Side-chain swaps in an antibody against a bacterial nucleotide hydrolase

The surface this antibody covered was a patchwork: a glycine-rich loop, a hydrophobic patch beside it, and a pair of loops carrying acidic side chains. It belonged to a bacterial oxidized purine nucleoside triphosphate hydrolase, and the binder was an Fv, the paired variable domains of a heavy chain (HC) and a light chain (LC).

The target sequence: MLPPRRRIIVKFSGIDWPNWAPRETATLMFVRMDGMVLLIRKLKGMGAGLINAPGGRVDPGETPEQAAVREAQEELHVTPIGVRKAGELAFQFTDGYALRCHVYTAASYEGVPTETDEAIPLWVDEREMPYSQMWADDRLWYPLVLQNRRFSGRFLFDEGIMLGCELEVAPPAGEAAP

The starting binder: VH: QVQLQQSGAELVRPGTSVKISCKASGYSFTSYITGWVKQRPGHGLEWIGDILPAEGYTNYNEKFKGKATLTADTSSSTAYMQLSSLTSEDSAVYFCATGRFAYRYWGQGTTLTVSS VL: DIQMTQSSSSFSVSLGDRTTITCKASEDLSRFLAWFQQKPGNAPRLLISGTTNLQTGVPSRFSGSGSGKDYTLSITSLQTEDVATYYCQQHYSVKKTFGGGTKLEIK

Predicted complex (target, then binder):
């Protein structure tokens, strides 16, 4: 008899990804300017203590894009401008938790990045990403955001340890500017 | 196998300082926080602070600012906690611990006795 | 800082009984709550993280539940080795505060 509500998923290959559904939906917002990315050191919530992009859960009645903007406003006091979709991520945890994350970029912003109770703002050089202080999957797809490549990814985690992954990358866009 | 090995018991006089070590093995020391916890005899667990060794980034319980100083030596995979201006209130067992989020692995504890 | 309250400092319970230990937070933890067991002379042992995630090697008679500000550790079919002090700790914030502890004793 299996114990209740603990490691119920132990293999990536055992996940029925075509029928996978999230328990919750969240967002990530990448404000990029002049070769720099506005990231945060997260003070509260999932991944507290790690470096991440601004983001959080989608509230009832919101679209994911609306949530991405609101979270940037709440966490950093900035309003992203020129928002576009960069990708989607699916996170399955061994305890059964399931999270879909919508990834956005923004070409500029209004406001002054400010420390809040939720986050410390960090301007990071795109060439010097501090992956060792991030979730283990970030090194796999952050480069795609920075290259303006559309992607989708799926991951299995045991708390902070990545057990498996699969990443799909769209073909490069035509010769249009980013 | 993750291991945290702490330095041995200390008997010290009031007004002095002490440095307790926590040597890590079996994981990426630089990528995970090392937390420190105080427990006085007959009392509960009290969070002191933590350090992320890669950058020397620290968070402190306000109560321990000025009392505890957390450092790390990445070349030896060792975290340190210095306690200054010792008083009898500092007599306790001190633990180090690590984990990505919850403290999954703990050191064995270091007993500090401050005696006049 | 997030204040964690365990309202009962101790319980006396009979072997084989079910018991629950409660923990209340001063703000919504979004289920980022851990439970620890500590026996005299030992370091704390992580039992549960994320409210419900039972750690490897922890007996299935332990379970966790709760949301928002209110969390519960449940022990069914209490055994003699479960005599210990139990602490909650939030891991919602980087300042990972503990509850005051609840000591279980066998009648």
């Amino acid at each position: 008899m299996l114990p209740p509500r603990r490691r119920i998923i132990v293999k990536f290959s055992g996940i029925d990804w075509p029928n996978w559904a999230p328990r919750e939906t969240a967002t990530l917002m990448f404000v990029r300017m002049d070769g720099m990315v506005l990231l945060i050191r997260k003070l509260k919530g999932m991944g507290a203590g790690l470096i991440n992009a601004p983001g959080g859960r989608v509230d009832p009645g919101e679209t994911p894009e609306q949530a991405a903007v609101r979270e940037a406003q709440e966490e950093l006091h900035v309003t992203p401008i020129g928002v576009r979709k960069a990708g989607e991520l699916a996170f399955q945890f061994t305890d059964g938790y399931a999270l879909r994350c919508h990834v956005y970029t923004a070409a500029s912003y209004e406001g002054v990045p400010t420390e809040t109770d939720e986050a410390i703002p960090l301007w990071v050089d795109e060439r010097e990403m501090p992956y060792s202080q991030m979730w283990a999957d970030d090194r796999l797809w952050y480069p795609l955001v920075l290259q303006n490549r559309r992607f989708s990814g799926r991951f299995l985690f045991d708390e902070g340890i990545m057990l498996g992954c699969e990443l799909e990358v769209a073909p490069p866009a035509g010769e249009a500017a980013p | 196998q993750v291991q945290l090995q702490q330095s041995g018991a200390e008997l010290v006089r009031p007004g002095t300082s002490v440095k307790i070590s926590c040597k890590a093995s079996g994981y990426s020391f630089t990528s995970y926080i090392t937390g420190w916890v105080k427990q006085r005899p007959g009392h509960g667990l009290e969070w002191i602070g933590d350090i992320l060794p890669a950058e020397g980034y620290t968070n402190y319980n306000e109560k321990f600012k000025g009392k505890a100083t957390l450092t790390a030596d990445t070349s030896s995979s060792t975290a340190y906690m210095q306690l200054s201006s010792l008083t009898s209130e500092d007599s306790a067992v001190y633990f180090c611990a690590t984990g990505r989020f919850a403290y999954r692995y703990w050191g064995q504890g270091t007993t500090l006795t401050v005696s006049s | 800082d997030i204040q964690m309250t365990q309202s009962s400092s101790s319980f006396s319970v009979s072997l084989g009984d079910r018991t629950t230990i409660t923990c209340k937070a001063s703000e919504d933890l979004s289920r980022f709550l851990a439970w620890f067991q500590q026996k005299p002379g030992n370091a704390p042992r992580l039992l549960i993280s994320g409210t419900t995630n039972l750690q490897t090697g922890v007996p299935s008679r332990f379970s966790g539940s709760g949301s928002g500000k209110d969390y519960t550790l449940s022990i069914t079919s209490l055994q003699t080795e479960d005599v210990a002090t139990y602490y909650c700790q939030q891991h919602y914030s980087v300042k990972k505060t503990f509850g005051g502890g609840t000591k279980l004793e066998i009648k």

Every structure and every verdict on binding here came from computation, and none was checked by experiment. Numbering runs sequentially along each chain shown, with no antibody scheme applied. Binder residues carry HC or LC, and residues without a prefix are the target's.

At the start, HC Phe101 in CDR-H3 lay against the target's Leu50 and Trp135, while LC Tyr92 and LC Val94 in CDR-L3 made backbone hydrogen bonds to Gly45 and Leu43. A script chose the swaps, and each round was built on the running best.

Round 1. The first swap was LC leucine 54 to tyrosine, in CDR-L2, where the leucine only grazed Arg5 and Arg6. With the tyrosine, predicted affinity rose, and this became the running best. The ring rested against both arginines, and framework residues LC Pro59, LC Ser60 and LC Phe62 gained backbone hydrogen bonds to Arg6. An aromatic face suits arginine, and it probably helped settle this end of the target against the light chain.

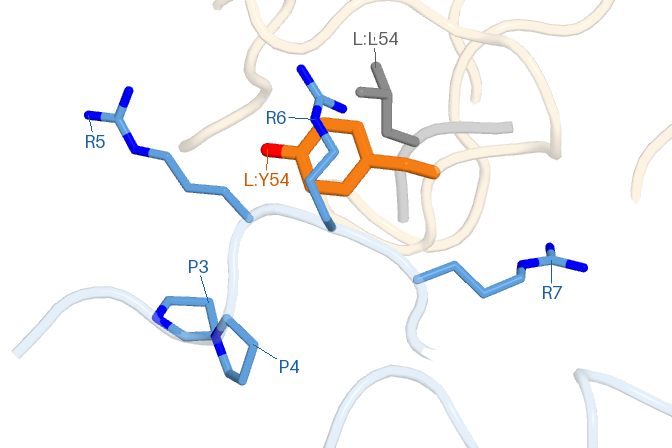
LC leucine 54 to tyrosine beside Arg5 and Arg6, with the old side chain in gray, the new one in orange and target residues in blue. Throughout, dashed lines are the polar contacts of just the one model drawn; some don't hold up in repeat predictions, and the text doesn't count them.

Round 2. Next came LC asparagine 53 to aspartate, also in CDR-L2. The asparagine touched Asp95 and hydrogen-bonded to Glu159. The computed binding call was much weaker than the running best, so the swap was dropped. The aspartate found a salt bridge with Arg23 but sat close to Asp95. The binder moved, and HC Phe101 lost Gly47 and Leu50. Repulsion from the acidic patch probably outweighed the new bridge.

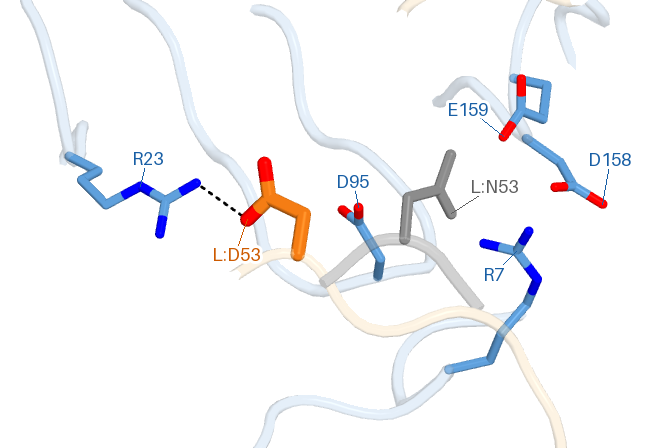
LC asparagine 53 to aspartate, with Arg23, Asp95, Asp158 and Glu159.

Round 3. This round paired HC leucine 52 to asparagine with LC tyrosine 92 to histidine. The leucine, in CDR-H2, leaned on Gln133, and the tyrosine lay along Lys44 and Gly45. The predicted effect was far weaker binding, and neither was kept. HC Asn52 hardly reached Gln133, while LC His92 kept the backbone bond and added a hydrogen bond to Gly45 but no longer lay against it. Lost packing may explain the drop, though the blame could not be divided.

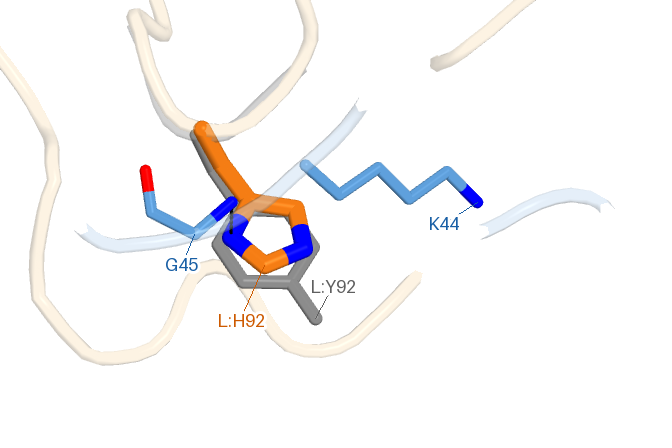
LC tyrosine 92 to histidine, with Lys44 and Gly45.

Round 4. The same positions changed again, HC leucine 52 to phenylalanine and LC tyrosine 92 to asparagine, replacing the side chains against Gln133 and against Lys44 and Gly45. Carrying both, the binder was expected to lose affinity, and the running best stood. HC Phe52 merely brushed Arg41 and Gly49, and LC Asn92 retained only the backbone bond. Some of the bonds to Arg6 went too. Again, lost packing was a plausible cause, at either position.

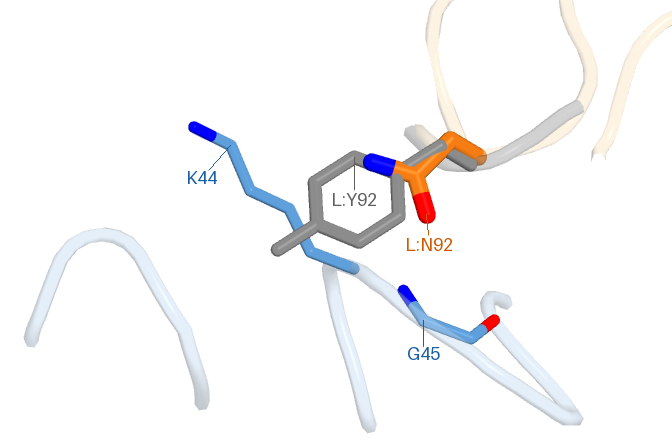
LC tyrosine 92 to asparagine, with Lys44 and Gly45.

Round 5. The swap was HC arginine 104 to lysine, in CDR-H3. The arginine had bridged to Glu159 in the starting model, but now sat near the like charge of Arg7. The predicted binding call was about unchanged, and the arginine stayed. The lysine made no lasting contact, which suggested that the position contributed little in this arrangement.

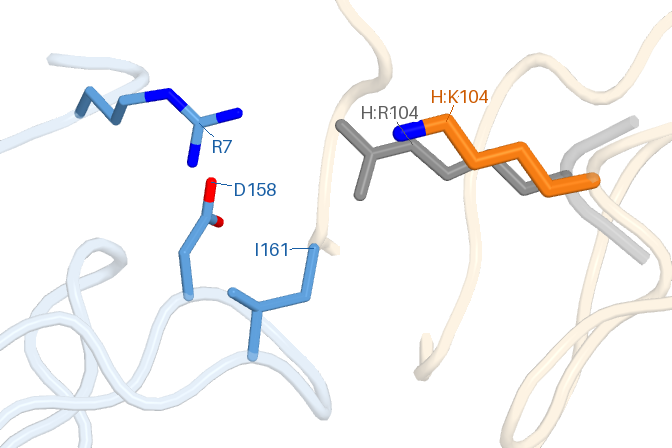
HC arginine 104 to lysine, with Arg7, Asp158 and Ile161.

Round 6. Here HC tyrosine 32 to leucine came with LC asparagine 53 to phenylalanine. The tyrosine, in CDR-H1, skimmed Ile161, and the asparagine touched Asp95 and Glu159. The modelled effect was stronger binding, and both entered the running best. HC Leu32 held no steady contact, whereas LC Phe53 spread across Phe93, Asp95, Asp158 and Glu159, and LC Thr52 gained a hydrogen bond to Asp95. A broad, uncharged ring plausibly suited a spot where aspartate had not, but neither swap was tested alone.

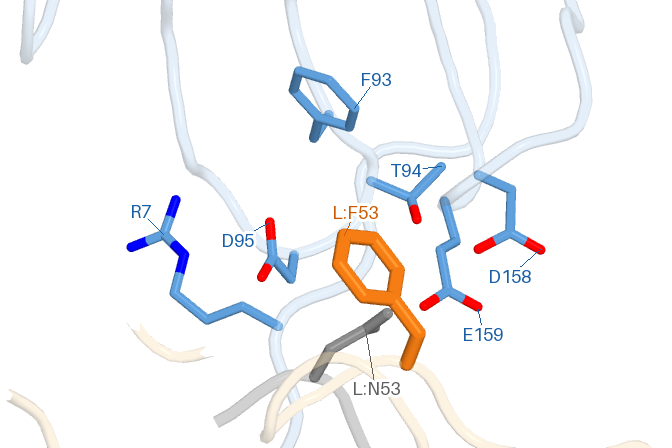
LC asparagine 53 to phenylalanine, with Phe93, Asp95, Asp158 and Glu159.

Round 7. HC glutamate 55 to serine changed a CDR-H2 residue that had lost its early hydrogen bond to Gln133 and now had no regular partner. With the serine, predicted affinity fell, so the glutamate remained. The serine had no partner either. Far away, LC Arg31 came near Arg23 and LC Arg18 lost a hydrogen bond to Met1, but the contacts offered no clear explanation.

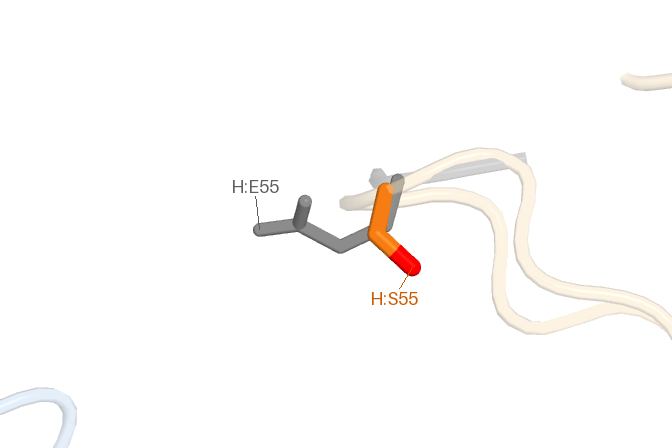
HC glutamate 55 to serine, with no target residue near enough to be drawn.

Round 8. Three swaps came together: HC phenylalanine 101 to arginine, LC phenylalanine 32 to tyrosine and LC serine 93 to aspartate. HC Phe101 touched Gly47, Leu50, Trp135, Glu159 and Gly160. LC Phe32, in CDR-L1, covered Gly45 and Met46, and LC Ser93 just reached Leu43, Lys44 and Ala48. The computed call was much weaker binding, and all were discarded. In a shifted pose, HC Arg101 bridged to Asp95 and Glu159, LC Tyr32 kept the old contacts, and LC Asp93 bridged to Lys44. The salt bridges may not have repaid taking the ring away from Leu50 and Trp135.

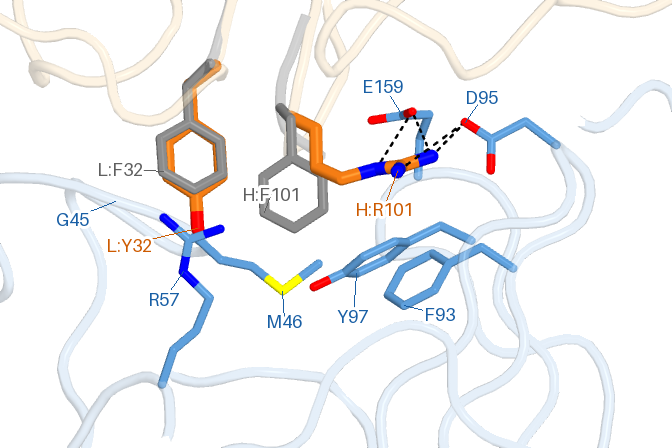
HC phenylalanine 101 to arginine and LC phenylalanine 32 to tyrosine, with the old binder laid onto the new pose, near Gly45, Met46, Asp95 and Glu159.

Round 9. The swaps were HC arginine 100 to alanine, LC serine 49 to tyrosine and LC tyrosine 92 to asparagine. The arginine, in CDR-H3, touched Leu50 and hydrogen-bonded to the Ser132 backbone. The serine, a framework residue, bonded to Glu159, and the tyrosine lay along Lys44 and Gly45. The expected effect was far weaker binding, and none was carried forward. The binder could not be placed reliably, so there were no contacts to interpret.

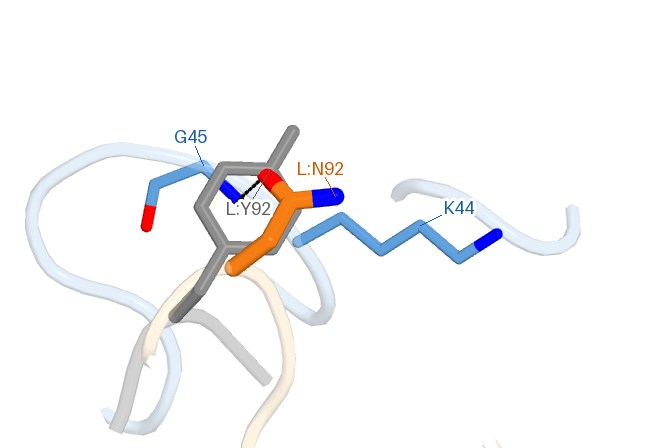
LC tyrosine 92 to asparagine, with Lys44 and Gly45.

Round 10. HC leucine 52 to glutamine was paired with LC serine 49 to lysine. By now the leucine only grazed Arg41 and Gln133, while the serine still bonded to Glu159. With this pair, predicted affinity fell sharply, and the running best stood. HC Gln52 bonded to the Ser132 backbone and LC Lys49 bridged to Asp95 and Glu159, but the binder moved, parting HC Phe101 from Glu159 and LC Thr52 from Asp95. The long lysine may have crowded this region, although its effect was not isolated.

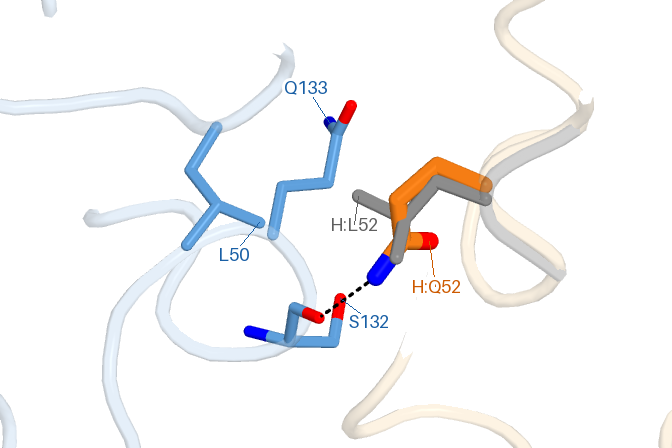
HC leucine 52 to glutamine, with the old binder laid onto the new pose, near Leu50, Ser132 and Gln133.

Round 11. HC phenylalanine 101 to arginine returned by itself, replacing the ring against Leu50, Trp135 and their neighbours. The modelled call was much weaker than the running best, and the swap was dropped. In an altered pose, the arginine held only a salt bridge to Asp95. HC Arg100 moved onto Trp135, but was probably a poor substitute for a nonpolar side chain there.

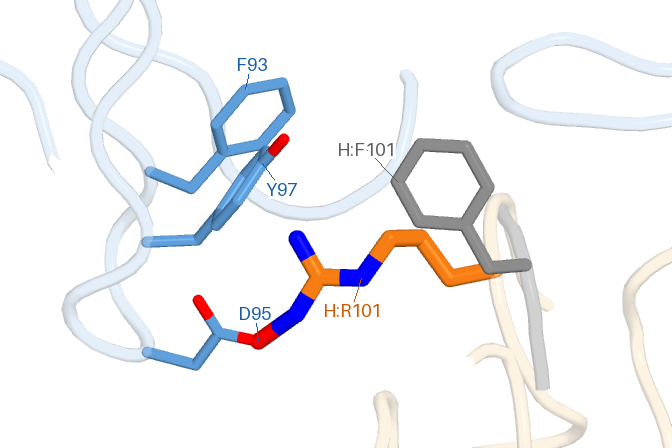
HC phenylalanine 101 to arginine, with the old binder laid onto the new pose, near Phe93, Asp95 and Tyr97.

Round 12. LC serine 93 to aspartate was also tried alone, where the serine lightly touched Leu43, Lys44 and Ala48. Binding was predicted to get neither stronger nor weaker, so the serine stayed. The aspartate met Lys44 without forming a salt bridge. This seemed a tolerant position, and an unlikely main cause of the loss in round 8.

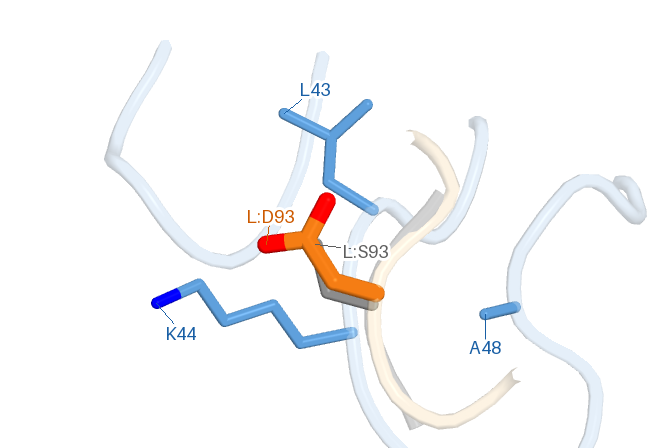
LC serine 93 to aspartate, with Leu43, Lys44 and Ala48.

Round 13. The swap was HC arginine 100 to isoleucine, replacing the residue that touched Leu50 and bonded to Ser132. With the isoleucine, expected affinity dropped steeply, and the running best was retained. HC Ile100 settled against Leu50, Trp135, Glu159 and Gly160, but the binder shifted and HC Phe101 lost Leu50 and Gly160. The two hydrophobic neighbours apparently competed for one patch.

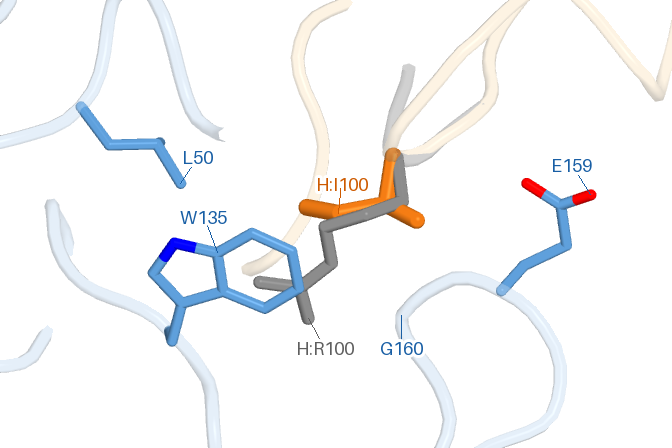
HC arginine 100 to isoleucine, with the old binder laid onto the new pose, near Leu50, Trp135, Glu159 and Gly160.

Round 14. This round combined HC arginine 100 to isoleucine, HC phenylalanine 101 to arginine and HC arginine 104 to lysine. The first position touched Leu50 and Ser132, the second covered the hydrophobic patch, and the third had no steady partner. The predicted binding call improved, and all three joined the running best. In a new pose, HC Ile100 took over Leu50, Trp135 and Gly160. HC Arg101 lay along Met46, Phe93, Tyr97 and Trp135 and bridged to Asp95 and Glu159, while HC Lys104 bridged to Asp158. HC Leu32 now reached Gly160 and Ile161. Singly, two of these swaps had been very costly and one neutral, so the gain seemed cooperative: isoleucine probably filled the place the ring left, freeing arginine to serve the acidic residues. No pair was tested, so the lysine's share remained unknown.

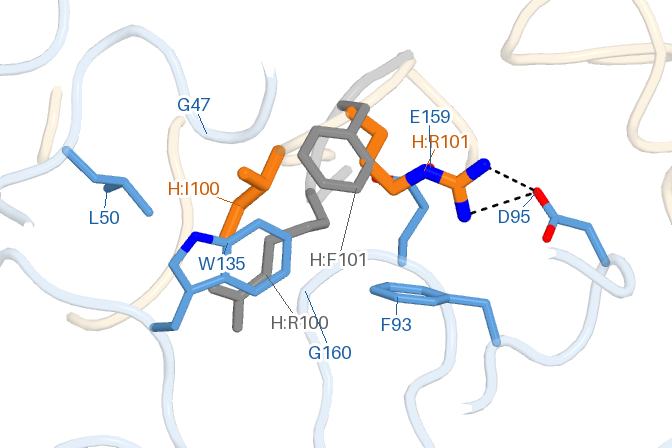
HC arginine 100 to isoleucine and HC phenylalanine 101 to arginine, with the old binder laid onto the new pose, near Leu50, Asp95, Trp135 and Glu159.

Round 15. LC serine 30 to asparagine changed a CDR-L1 residue with a backbone hydrogen bond to Arg57. The computed effect was little change in binding, and the serine was kept. The asparagine made the same bond, presumably because it depended little on the side chain.

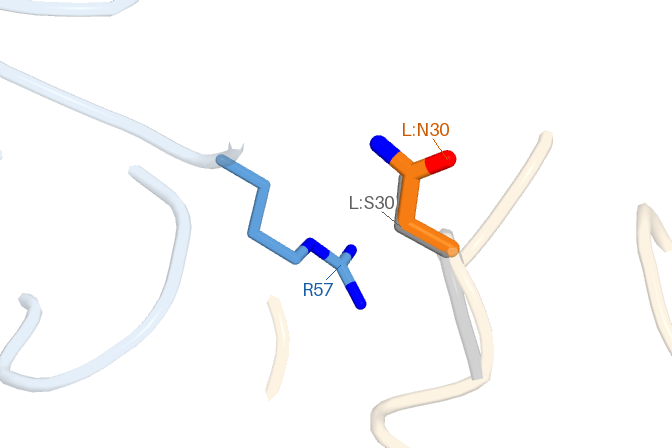
LC serine 30 to asparagine, with Arg57.

The best design overall came from round 14. It carried LC Phe53, LC Tyr54, HC Leu32, HC Ile100, HC Arg101 and HC Lys104, and was predicted to bind far better than the start, with a confidently modelled interface.

Its sequence: VH: QVQLQQSGAELVRPGTSVKISCKASGYSFTSLITGWVKQRPGHGLEWIGDILPAEGYTNYNEKFKGKATLTADTSSSTAYMQLSSLTSEDSAVYFCATGIRAYKYWGQGTTLTVSS VL: DIQMTQSSSSFSVSLGDRTTITCKASEDLSRFLAWFQQKPGNAPRLLISGTTFYQTGVPSRFSGSGSGKDYTLSITSLQTEDVATYYCQQHYSVKKTFGGGTKLEIK

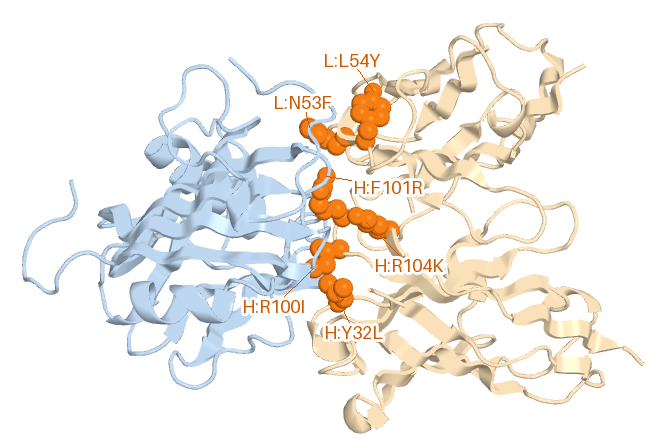
The whole final complex, with the target in pale blue, the binder in pale orange and the side chains that differ from the start as orange spheres.

So what did this target want? The predictions favored a hydrophobic side chain from CDR-H3 on Leu50 and Trp135, with positive charge beside it for Asp95, Asp158 and Glu159. HC Ile100, HC Arg101 and HC Lys104 supplied that when introduced together. They also favored aromatic rings in CDR-L2, LC Tyr54 against Arg5 and Arg6 and, less certainly, LC Phe53 across Asp95 and Tyr97. The Leu43 to Gly45 loop was held by backbone bonds from LC Tyr92 and LC Val94. LC Tyr92, LC Ser49 and HC Leu52 looked worth keeping, though they were only changed alongside other residues. So did HC Glu55, for unclear reasons. LC positions 30 and 93 tolerated the swaps tried.

The predictions argued against an acid at LC position 53, against changing HC position 100 or 101 alone in the ways tried, and against accepting a new salt bridge at the cost of hydrophobic packing.